# Mutations in a nanobody against Cyanidiaceae eIF4E

Target, translation initiation factor eIF4E from Cyanidiaceae: MTGDQGSNETEQEKSVHPLQFSWTFWYDMPRGIKPSQENWSNNVKAFAEIDSVEKFWAVINNIVEPSRLPPGSNLHVFKQGIRPEWEDAMNEAGGKWVVTLPKKELARIDEFWLNSLIAILGEHFEAKASDDICGFVVSVRRDKGRLALWNKSALREDLRRSIGKRWREVLCERGLPRDLELEYMVHKDAMAYDRSYVGKALDRL

Starting nanobody (VHH): QVQLVESGGGLVQVGGSLRLSCVVSGSTFRYQTVGWYRQAPGKRREMVADISGFGYTNYAGSVKGRFTISRDNAKKTSYLQMNNVKPEDTGVYYCRLSALIAYWGQGTQVTVSS

Predicted structure:
């Protein structure tokens, strides 16, 4: 409460409210069976860049929310200059906290996604943890959804747990079932097993 | 630019009811959490209730079962229905609209008389 009132009155008077970092929105849909050599050009596409609260809302108010996207869709929001691929230098030694929403929770994917973005872009994490965050991904599938919070330093237990615990709080404040686990996946380990997620989590919350 | 205007405060008897309104202008409203906070003299401002853009509600334990928060996105308005009021409910009630930044109204006084 204390700093919120004073800070927010000052922020309330500004015409533009900068974010701490600049962020890029990306969209992709994994290929189905395709004979086309143009498949590479349709992979991951950047479609917006934001550096302010106002620009964030301009994007959110003008895109299709996750629950209405075609199954197979992924939306990525990553710090400017970091590609939403584990091969990016900033992601190479990193990993991600993942929550998987079963079919019965899919109706709420938009709320969990948006509240997570607000917490991430609004710096609701400890400063060192926030600096270690790379990006956030929502994945829409026919019978489930996934939210993934990516960070640079998979083996920094203090940072990954700080991120995971705070993210779980954000999700639970809006009703994430307590029996759904967050699983931490190291990007290099996903390569060893088949690109996607695997049952070999480094950490759980 | 974003403005929040509370109304509906006043004097109410113990056990009575009162309905507060908060009209929001200068915002889309749709995806933002709107809530009610209160402050008694000499005390810290405390959360009473909030409701997300998706309808998820939270209540302070002291008001659960007696107060109901709601929102009307078409009118960009939040309501706080206060039933079975107690002397402890006396204070200035503030509307808060939040997502990445928070906006506050000027407040409306509620006084519960015995």
């Amino acid at each position: 409460m204390t700093g919120d009132q004073g800070s927010n009155e000052t922020e309330q008077e500004k015409s533009v409210h900068p974010l701490q970092f600049s962020w890029t929105f990306w969209y992709d849909m994994p290929r189905g069976i395709k004979p086309s050599q143009e498949n590479w050009s349709n992979n991951v596409k950047a479609f917006a860049e934001i550096d302010s609260v106002e620009k964030f809302w301009a994007v959110i108010n003008n895109i299709v929310e996750p629950s209405r996207l075609p199954p197979g869709s992924n939306l990525h929001v990553f710090k400017q200059g970091i590609r939403p691929e584990w091969e990016d230098a900033m992601n190479e030694a990193g990993g991600k906290w993942v929550v998987t929403l079963p079919k019965k929770e899919l109706a709420r994917i938009d709320e969990f996604w948006l509240n997570s973005l607000i917490a991430i872009l609004g710096e609701h994490f400890e400063a060192k943890a926030s600096d270690d965050i790379c990006g956030f991904v929502v994945s829409v599938r026919r019978d489930k959804g996934r939210l993934a919070l990516w960070n640079k330093s998979a083996l920094r237990e203090d940072l990954r747990r700080s991120i995971g615990k705070r993210w779980r709080e954000v999700l639970c404040e809006r009703g994430l079932p307590r029996d759904l686990e967050l699983e931490y996946m190291v990007h290099k380990d996903a390569m060893a097993y088949d690109r996607s997620y695997v049952g070999k989590a480094l950490d759980r919350l | 630019q974003v403005q929040l205007v509370e109304s509906g405060g006043g004097l109410v008897q113990v056990g009575g009811s009162l309905r507060l309104s908060c009209v929001v202008s200068g915002s889309t409203f749709r995806y933002q959490t709107v809530g009610w906070y209160r402050q008694a003299p000499g005390k810290r401002r405390e959360m009473v209730a909030d409701i997300s853009g998706f309808g998820y509600t939270n209540y302070a334990g002291s008001v659960k079962g007696r107060f109901t928060i709601s929102r009307d996105n078409a009118k960009k308005t939040s309501y706080l229905q206060m039933n079975n009021v107690k002397p402890e409910d006396t204070g200035v009630y503030y509307c808060r609209l939040s997502a990445l930044i928070a906006y506050w109204g000027q407040g409306t006084q509620v006084t519960v008389s015995s």

The site was a mostly helical surface of the target, with a hydrophobic patch (V53, F56, W57, L114, I118, L121) and several charged residues, including E65, E111 and R174. In the starting nanobody, CDR1 residues Y31 and Q32 and CDR3 residue A99 lay against target W57, while L100 rested on the hydrophobic patch. In CDR2, D50 formed a salt bridge with target R174, S52 hydrogen-bonded to target E111, and F54 and Y56 added aromatic packing. Numbering is sequential along each chain and follows no antibody scheme.

All structures and binding changes were computed, and none was checked by experiment. Each mutant was built on the best design up to that point, called the reference, and compared with it.

1. Y31→R in CDR1 was predicted to improve binding. The tyrosine had packed against target W57, I60 and L114 and hydrogen-bonded to E65. Arginine gave up the W57 and L114 contacts but formed a salt bridge with target E65 and a hydrogen bond to the backbone of I63. Binder R30 and Y56 also gained hydrogen bonds to the target backbone. Pairing a positive charge with the glutamate probably outweighed the lost aromatic packing. This mutant became the reference.

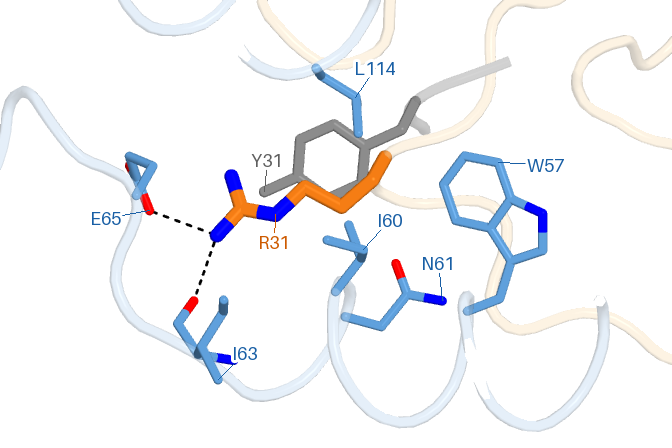
Y31→R near target W57, I63 and E65, with the old side chain in gray, the new one in orange and target residues in blue. Each close-up shows one of several predicted models, with close polar atoms joined by dashes; the description keeps to bonds found in a majority of the models.

2. R96→H with A99→E, both in CDR3, underperformed in silico and was set aside. Neither residue at position 96 made a lasting target contact. E99 kept the alanine's contact with target W57 and added a hydrogen bond to it, but the binder shifted and CDR1 lost contacts with target N61 and I63. A carboxylate may have suited the hydrophobic surroundings poorly, although the two mutations were not tested apart.

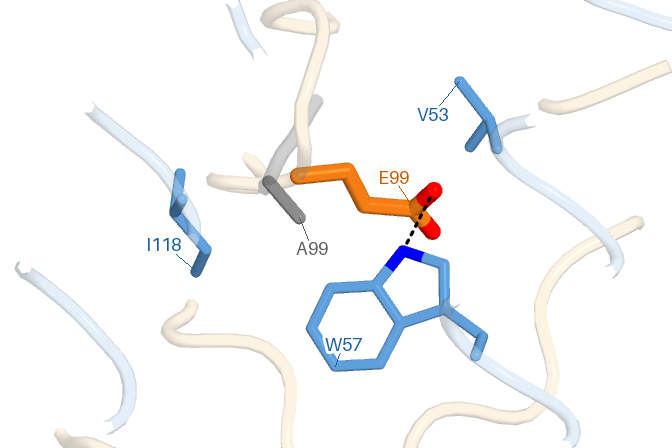
A99→E with target V53, W57 and I118.

3. S52→D in CDR2 was predicted to impair binding. The serine's hydrogen bond to target E111 gave way to a negative charge beside that same glutamate. D52 touched target R174, but repulsion from E111 probably counted for more, and CDR1 again lost contacts with target N61 and I63. The reference kept its serine.

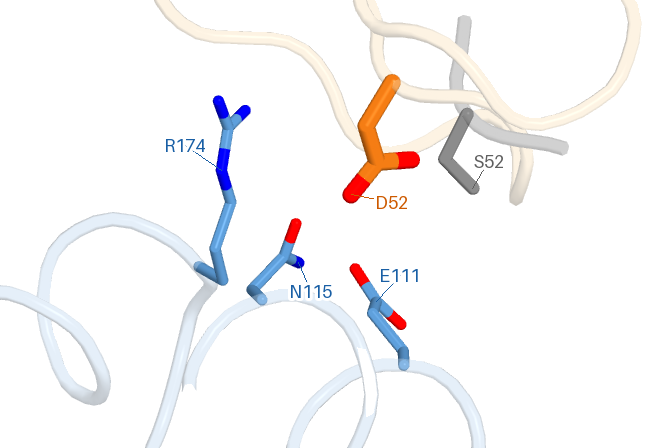
S52→D among target E111, N115 and R174.

4. A99→G in CDR3 was predicted to boost binding greatly. Alanine had packed against target W57, whereas glycine only grazed W57 and I118, and binder R31 lost its hydrogen bond to the target backbone. These contacts do not explain the gain. Removing the methyl group may have relieved crowding or allowed a more favorable loop conformation. The mutation joined Y31→R in the reference.

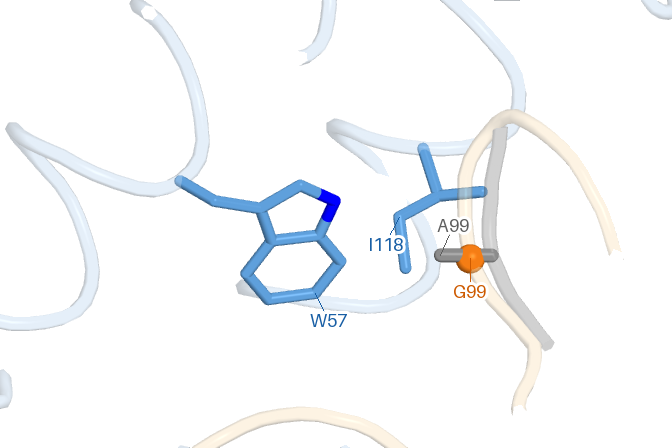
A99→G beside target W57 and I118.

5. R31→W in CDR1 was predicted to destabilize the complex and was not kept. Tryptophan packed against target W57, I60, E65 and L114 in a shifted pose, but could not replace the arginine's salt bridge to E65. Together with the earlier tyrosine, this suggested that charge pairing was worth more here than a broad aromatic surface.

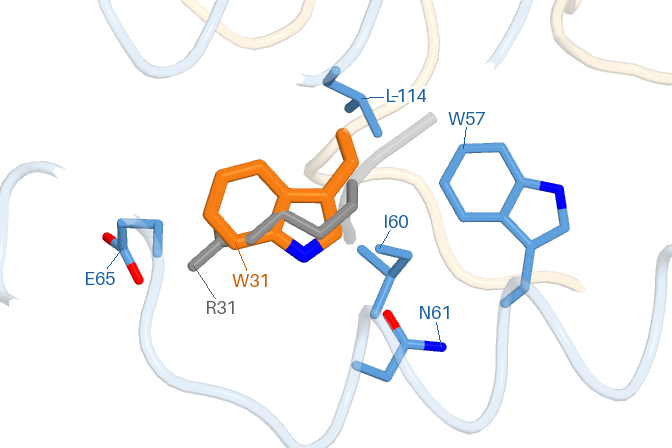
R31→W with target W57, I60, E65 and L114.

6. G99→D in CDR3 was predicted to diminish binding. Where glycine had made little contact, aspartate packed against target W57 and hydrogen-bonded to it. Among other rearrangements, binder Y56 lost its bond to the backbone of target A107. As with E99, the new hydrogen bond may not have repaid the cost of crowding a charged group against a hydrophobic surface. Glycine was retained.

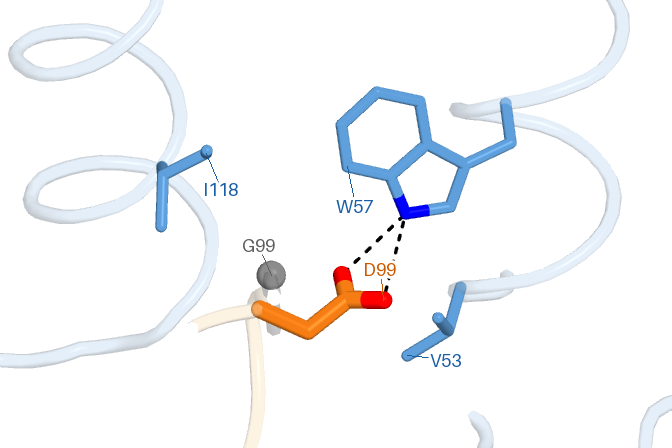
G99→D near target V53, W57 and I118.

7. S98→A in CDR3 was predicted to be tolerated, with about no change in binding. Both side chains merely brushed target W57, so the hydroxyl appeared to contribute little. The pose moved and binder R31 regained its hydrogen bond to the backbone of target I63, without clear benefit. The reference was unchanged.

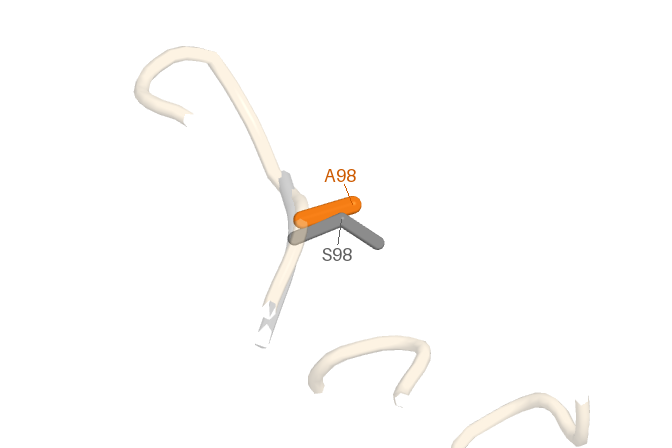
S98→A, with no target residue close enough to be drawn.

8. Q32→L in CDR1 with Y56→T in CDR2 was predicted to be severely damaging. Leucine lay against target W57 as glutamine had. Threonine hydrogen-bonded to target E111, but lost the tyrosine's bond to the A107 backbone and its packing against R108, and the binder shifted. The shorter reach at position 56 was a plausible cause, though leucine could have contributed. Neither mutation was carried forward.

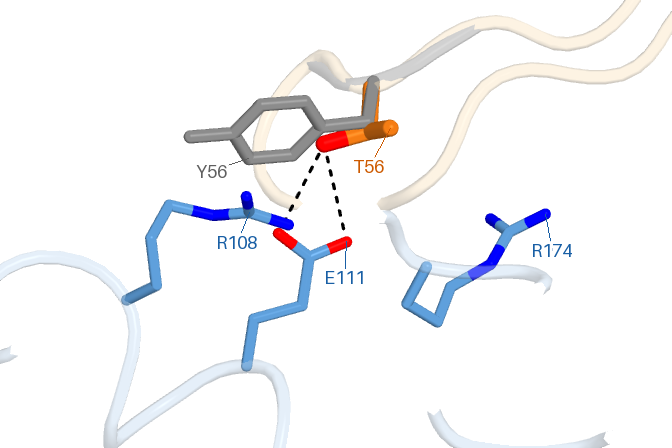
Y56→T with target R108, E111 and R174, the old binder laid onto the new pose.

9. Q32→T in CDR1 with Y103→G in CDR3 underperformed by a wide margin in silico and was dropped. In the reference, Q32 had rested on target W57, and Y103 had only skimmed target H17 and E54. The mutant could not be placed reliably on the target, so its contacts were unknown. Replacing a large aromatic residue with glycine may have loosened CDR3, but the loss could not be assigned to either mutation.

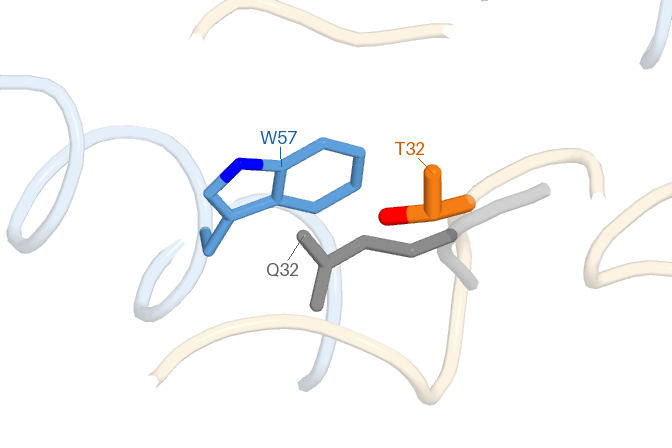
Q32→T beside target W57.

10. Q32→I in CDR1 with A102→V in CDR3 was predicted to stabilize the complex. Isoleucine kept the contact with target W57, and valine lightly touched target H124, where alanine had had no consistent partner. In the shifted pose, binder T28 moved from target N61 to W57, binder N58 bonded to the backbone of target E173, and binder L100 reached target G122. A branched hydrocarbon may have suited the tryptophan ring better than an amide, although neither mutation was isolated. Both entered the reference.

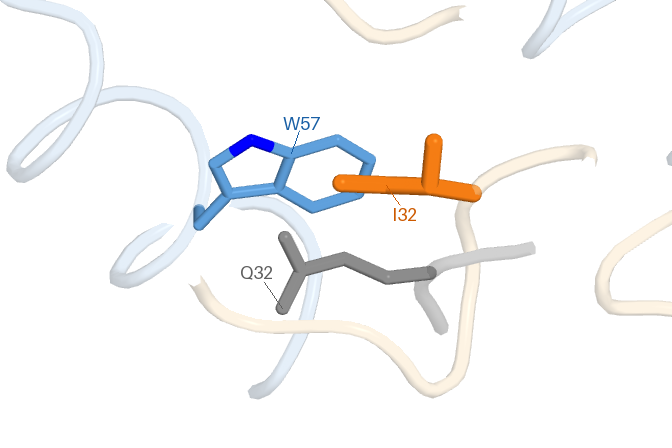
Q32→I beside target W57.

11. Y56→F in CDR2 with L100→K in CDR3 was predicted to impair binding sharply. No dependable pose emerged, and the pair was discarded. L100 had contacted target V53, F56, I118, L121 and G122, so lysine would probably have had to bury a charge among nonpolar groups. Phenylalanine at binder position 56 also lacked the hydroxyl needed to bond to the backbone of target A107. Either change could have contributed.

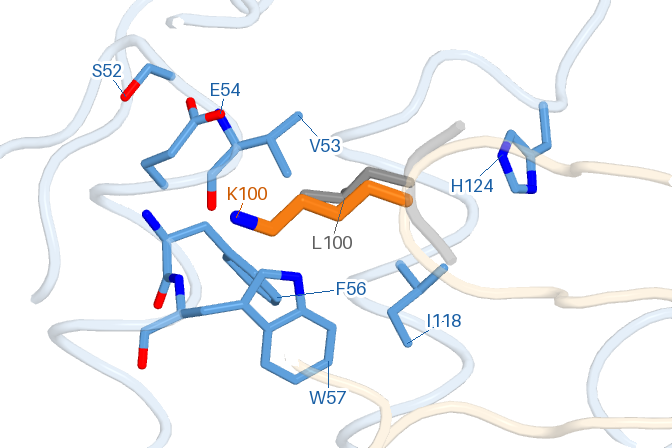
L100→K laid onto the earlier design's pose, with target V53, F56, W57, I118 and H124.

12. R31→V in CDR1 was predicted to diminish binding drastically. Arginine had packed against target W57 and L114 while pairing with E65, and the valine mutant's placement was too uncertain to describe. Short and uncharged, valine presumably lacked both the salt bridge and the reach that had let tyrosine and tryptophan pack here. Arginine stayed.

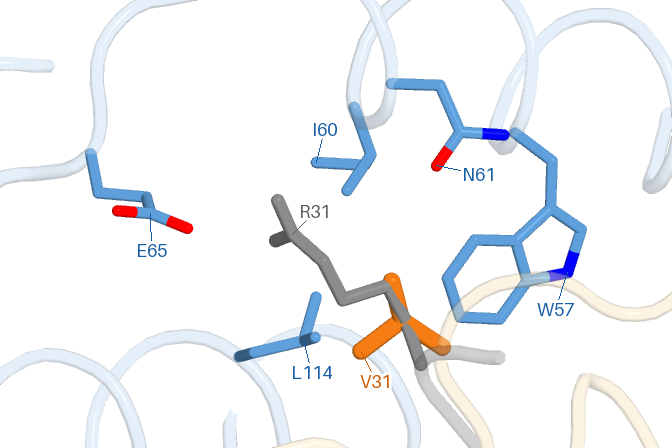
R31→V laid onto the earlier design's pose, with target W57, E65 and L114.

13. Y56→R in CDR2 with G99→K in CDR3 was predicted to destabilize the complex strongly and was not adopted. The mutant had no trustworthy pose. Arginine replaced a ring that had lain against target R108 and E111, and may have been repelled by R108. Lysine added bulk and charge where even alanine had fared worse than glycine. Their separate effects were unresolved.

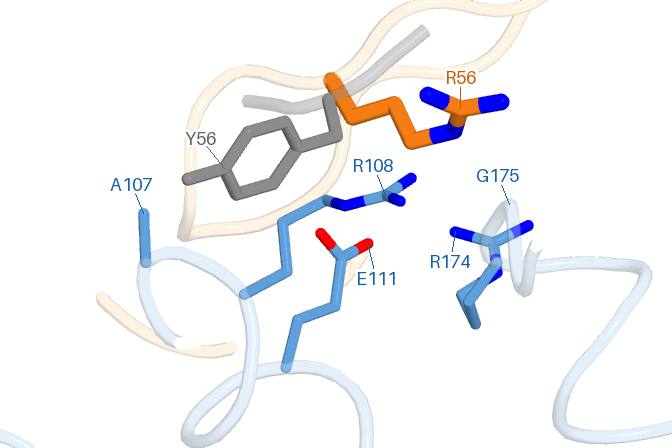
Y56→R near target A107, R108, E111 and R174.

14. I32→M in CDR1 underperformed the reference in silico. Both side chains packed against target W57. With methionine, CDR1 gained contacts with target I60 and N61, but binder N58 lost its bond to target E173, and binder L100 lost its contact with target G122 and its backbone hydrogen bond to target H124. Isoleucine, which was retained, may have seated the other loops more favorably.

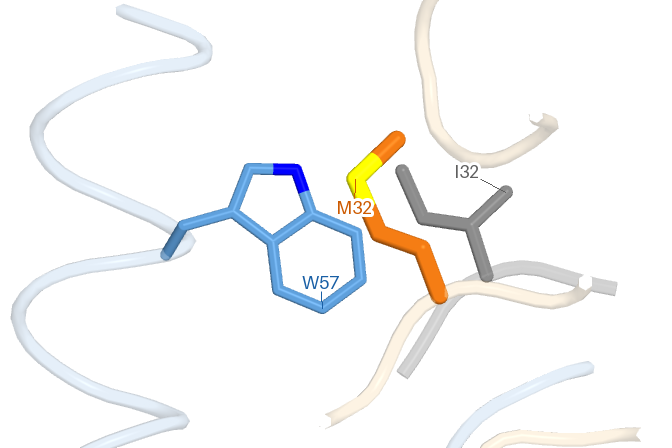
I32→M beside target W57.

15. Y56→E in CDR2 was predicted to be damaging and was not kept. Glutamate still packed against target R108 and E111, but it lost the hydrogen bond to the A107 backbone and brought a like charge close to E111. Binder N58 also lost its bond to target E173. Repulsion and the missing bonds probably outweighed a new hydrogen bond between binder T33 and target N115.

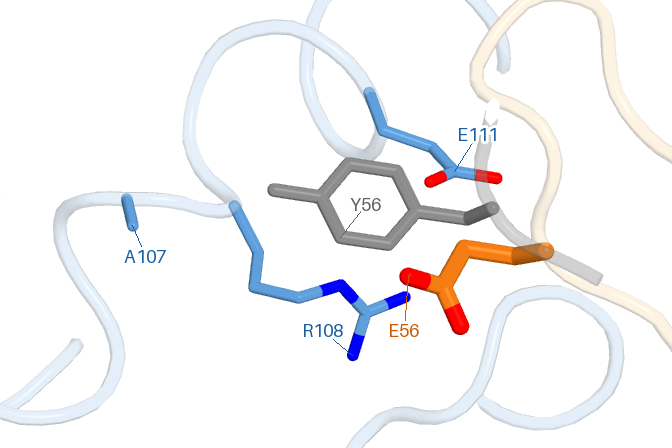
Y56→E with target A107, R108 and E111.

The best design overall was mutant 10, which carried Y31→R, Q32→I, A99→G and A102→V. It far outperformed the starting nanobody in silico, and its interface was predicted with confidence.

Final nanobody: QVQLVESGGGLVQVGGSLRLSCVVSGSTFRRITVGWYRQAPGKRREMVADISGFGYTNYAGSVKGRFTISRDNAKKTSYLQMNNVKPEDTGVYYCRLSGLIVYWGQGTQVTVSS

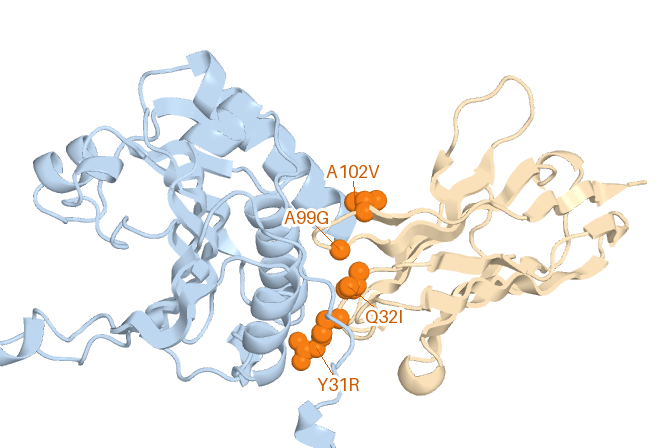
The whole final complex, with the target in pale blue, the binder in pale orange and the side chains that differ from the start as orange spheres.

For this target, the predictions favored a binder that covered the hydrophobic patch and matched the charges around it. In CDR1, they favored a long, positive side chain at position 31 to pair with target E65, and isoleucine over methionine at position 32 against target W57. In CDR3, they favored glycine at position 99, next to the nonpolar L100 and I101 that packed around target V53. V102 arrived together with I32, so its own value remained unknown. In CDR2, they favored the neutral hydrogen-bond donors S52, facing target E111, and Y56, reaching the backbone of target A107. The salt bridge from binder D50 to target R174 and the packing of binder F54 also carried the modelled interface, but neither residue was mutated.

The predictions disfavored acidic residues near target E111, added bulk or charge at binder position 99, and aromatic or short side chains at position 31. Lysine at position 100 and glycine at position 103 also looked risky, though each was seen only in a double mutant.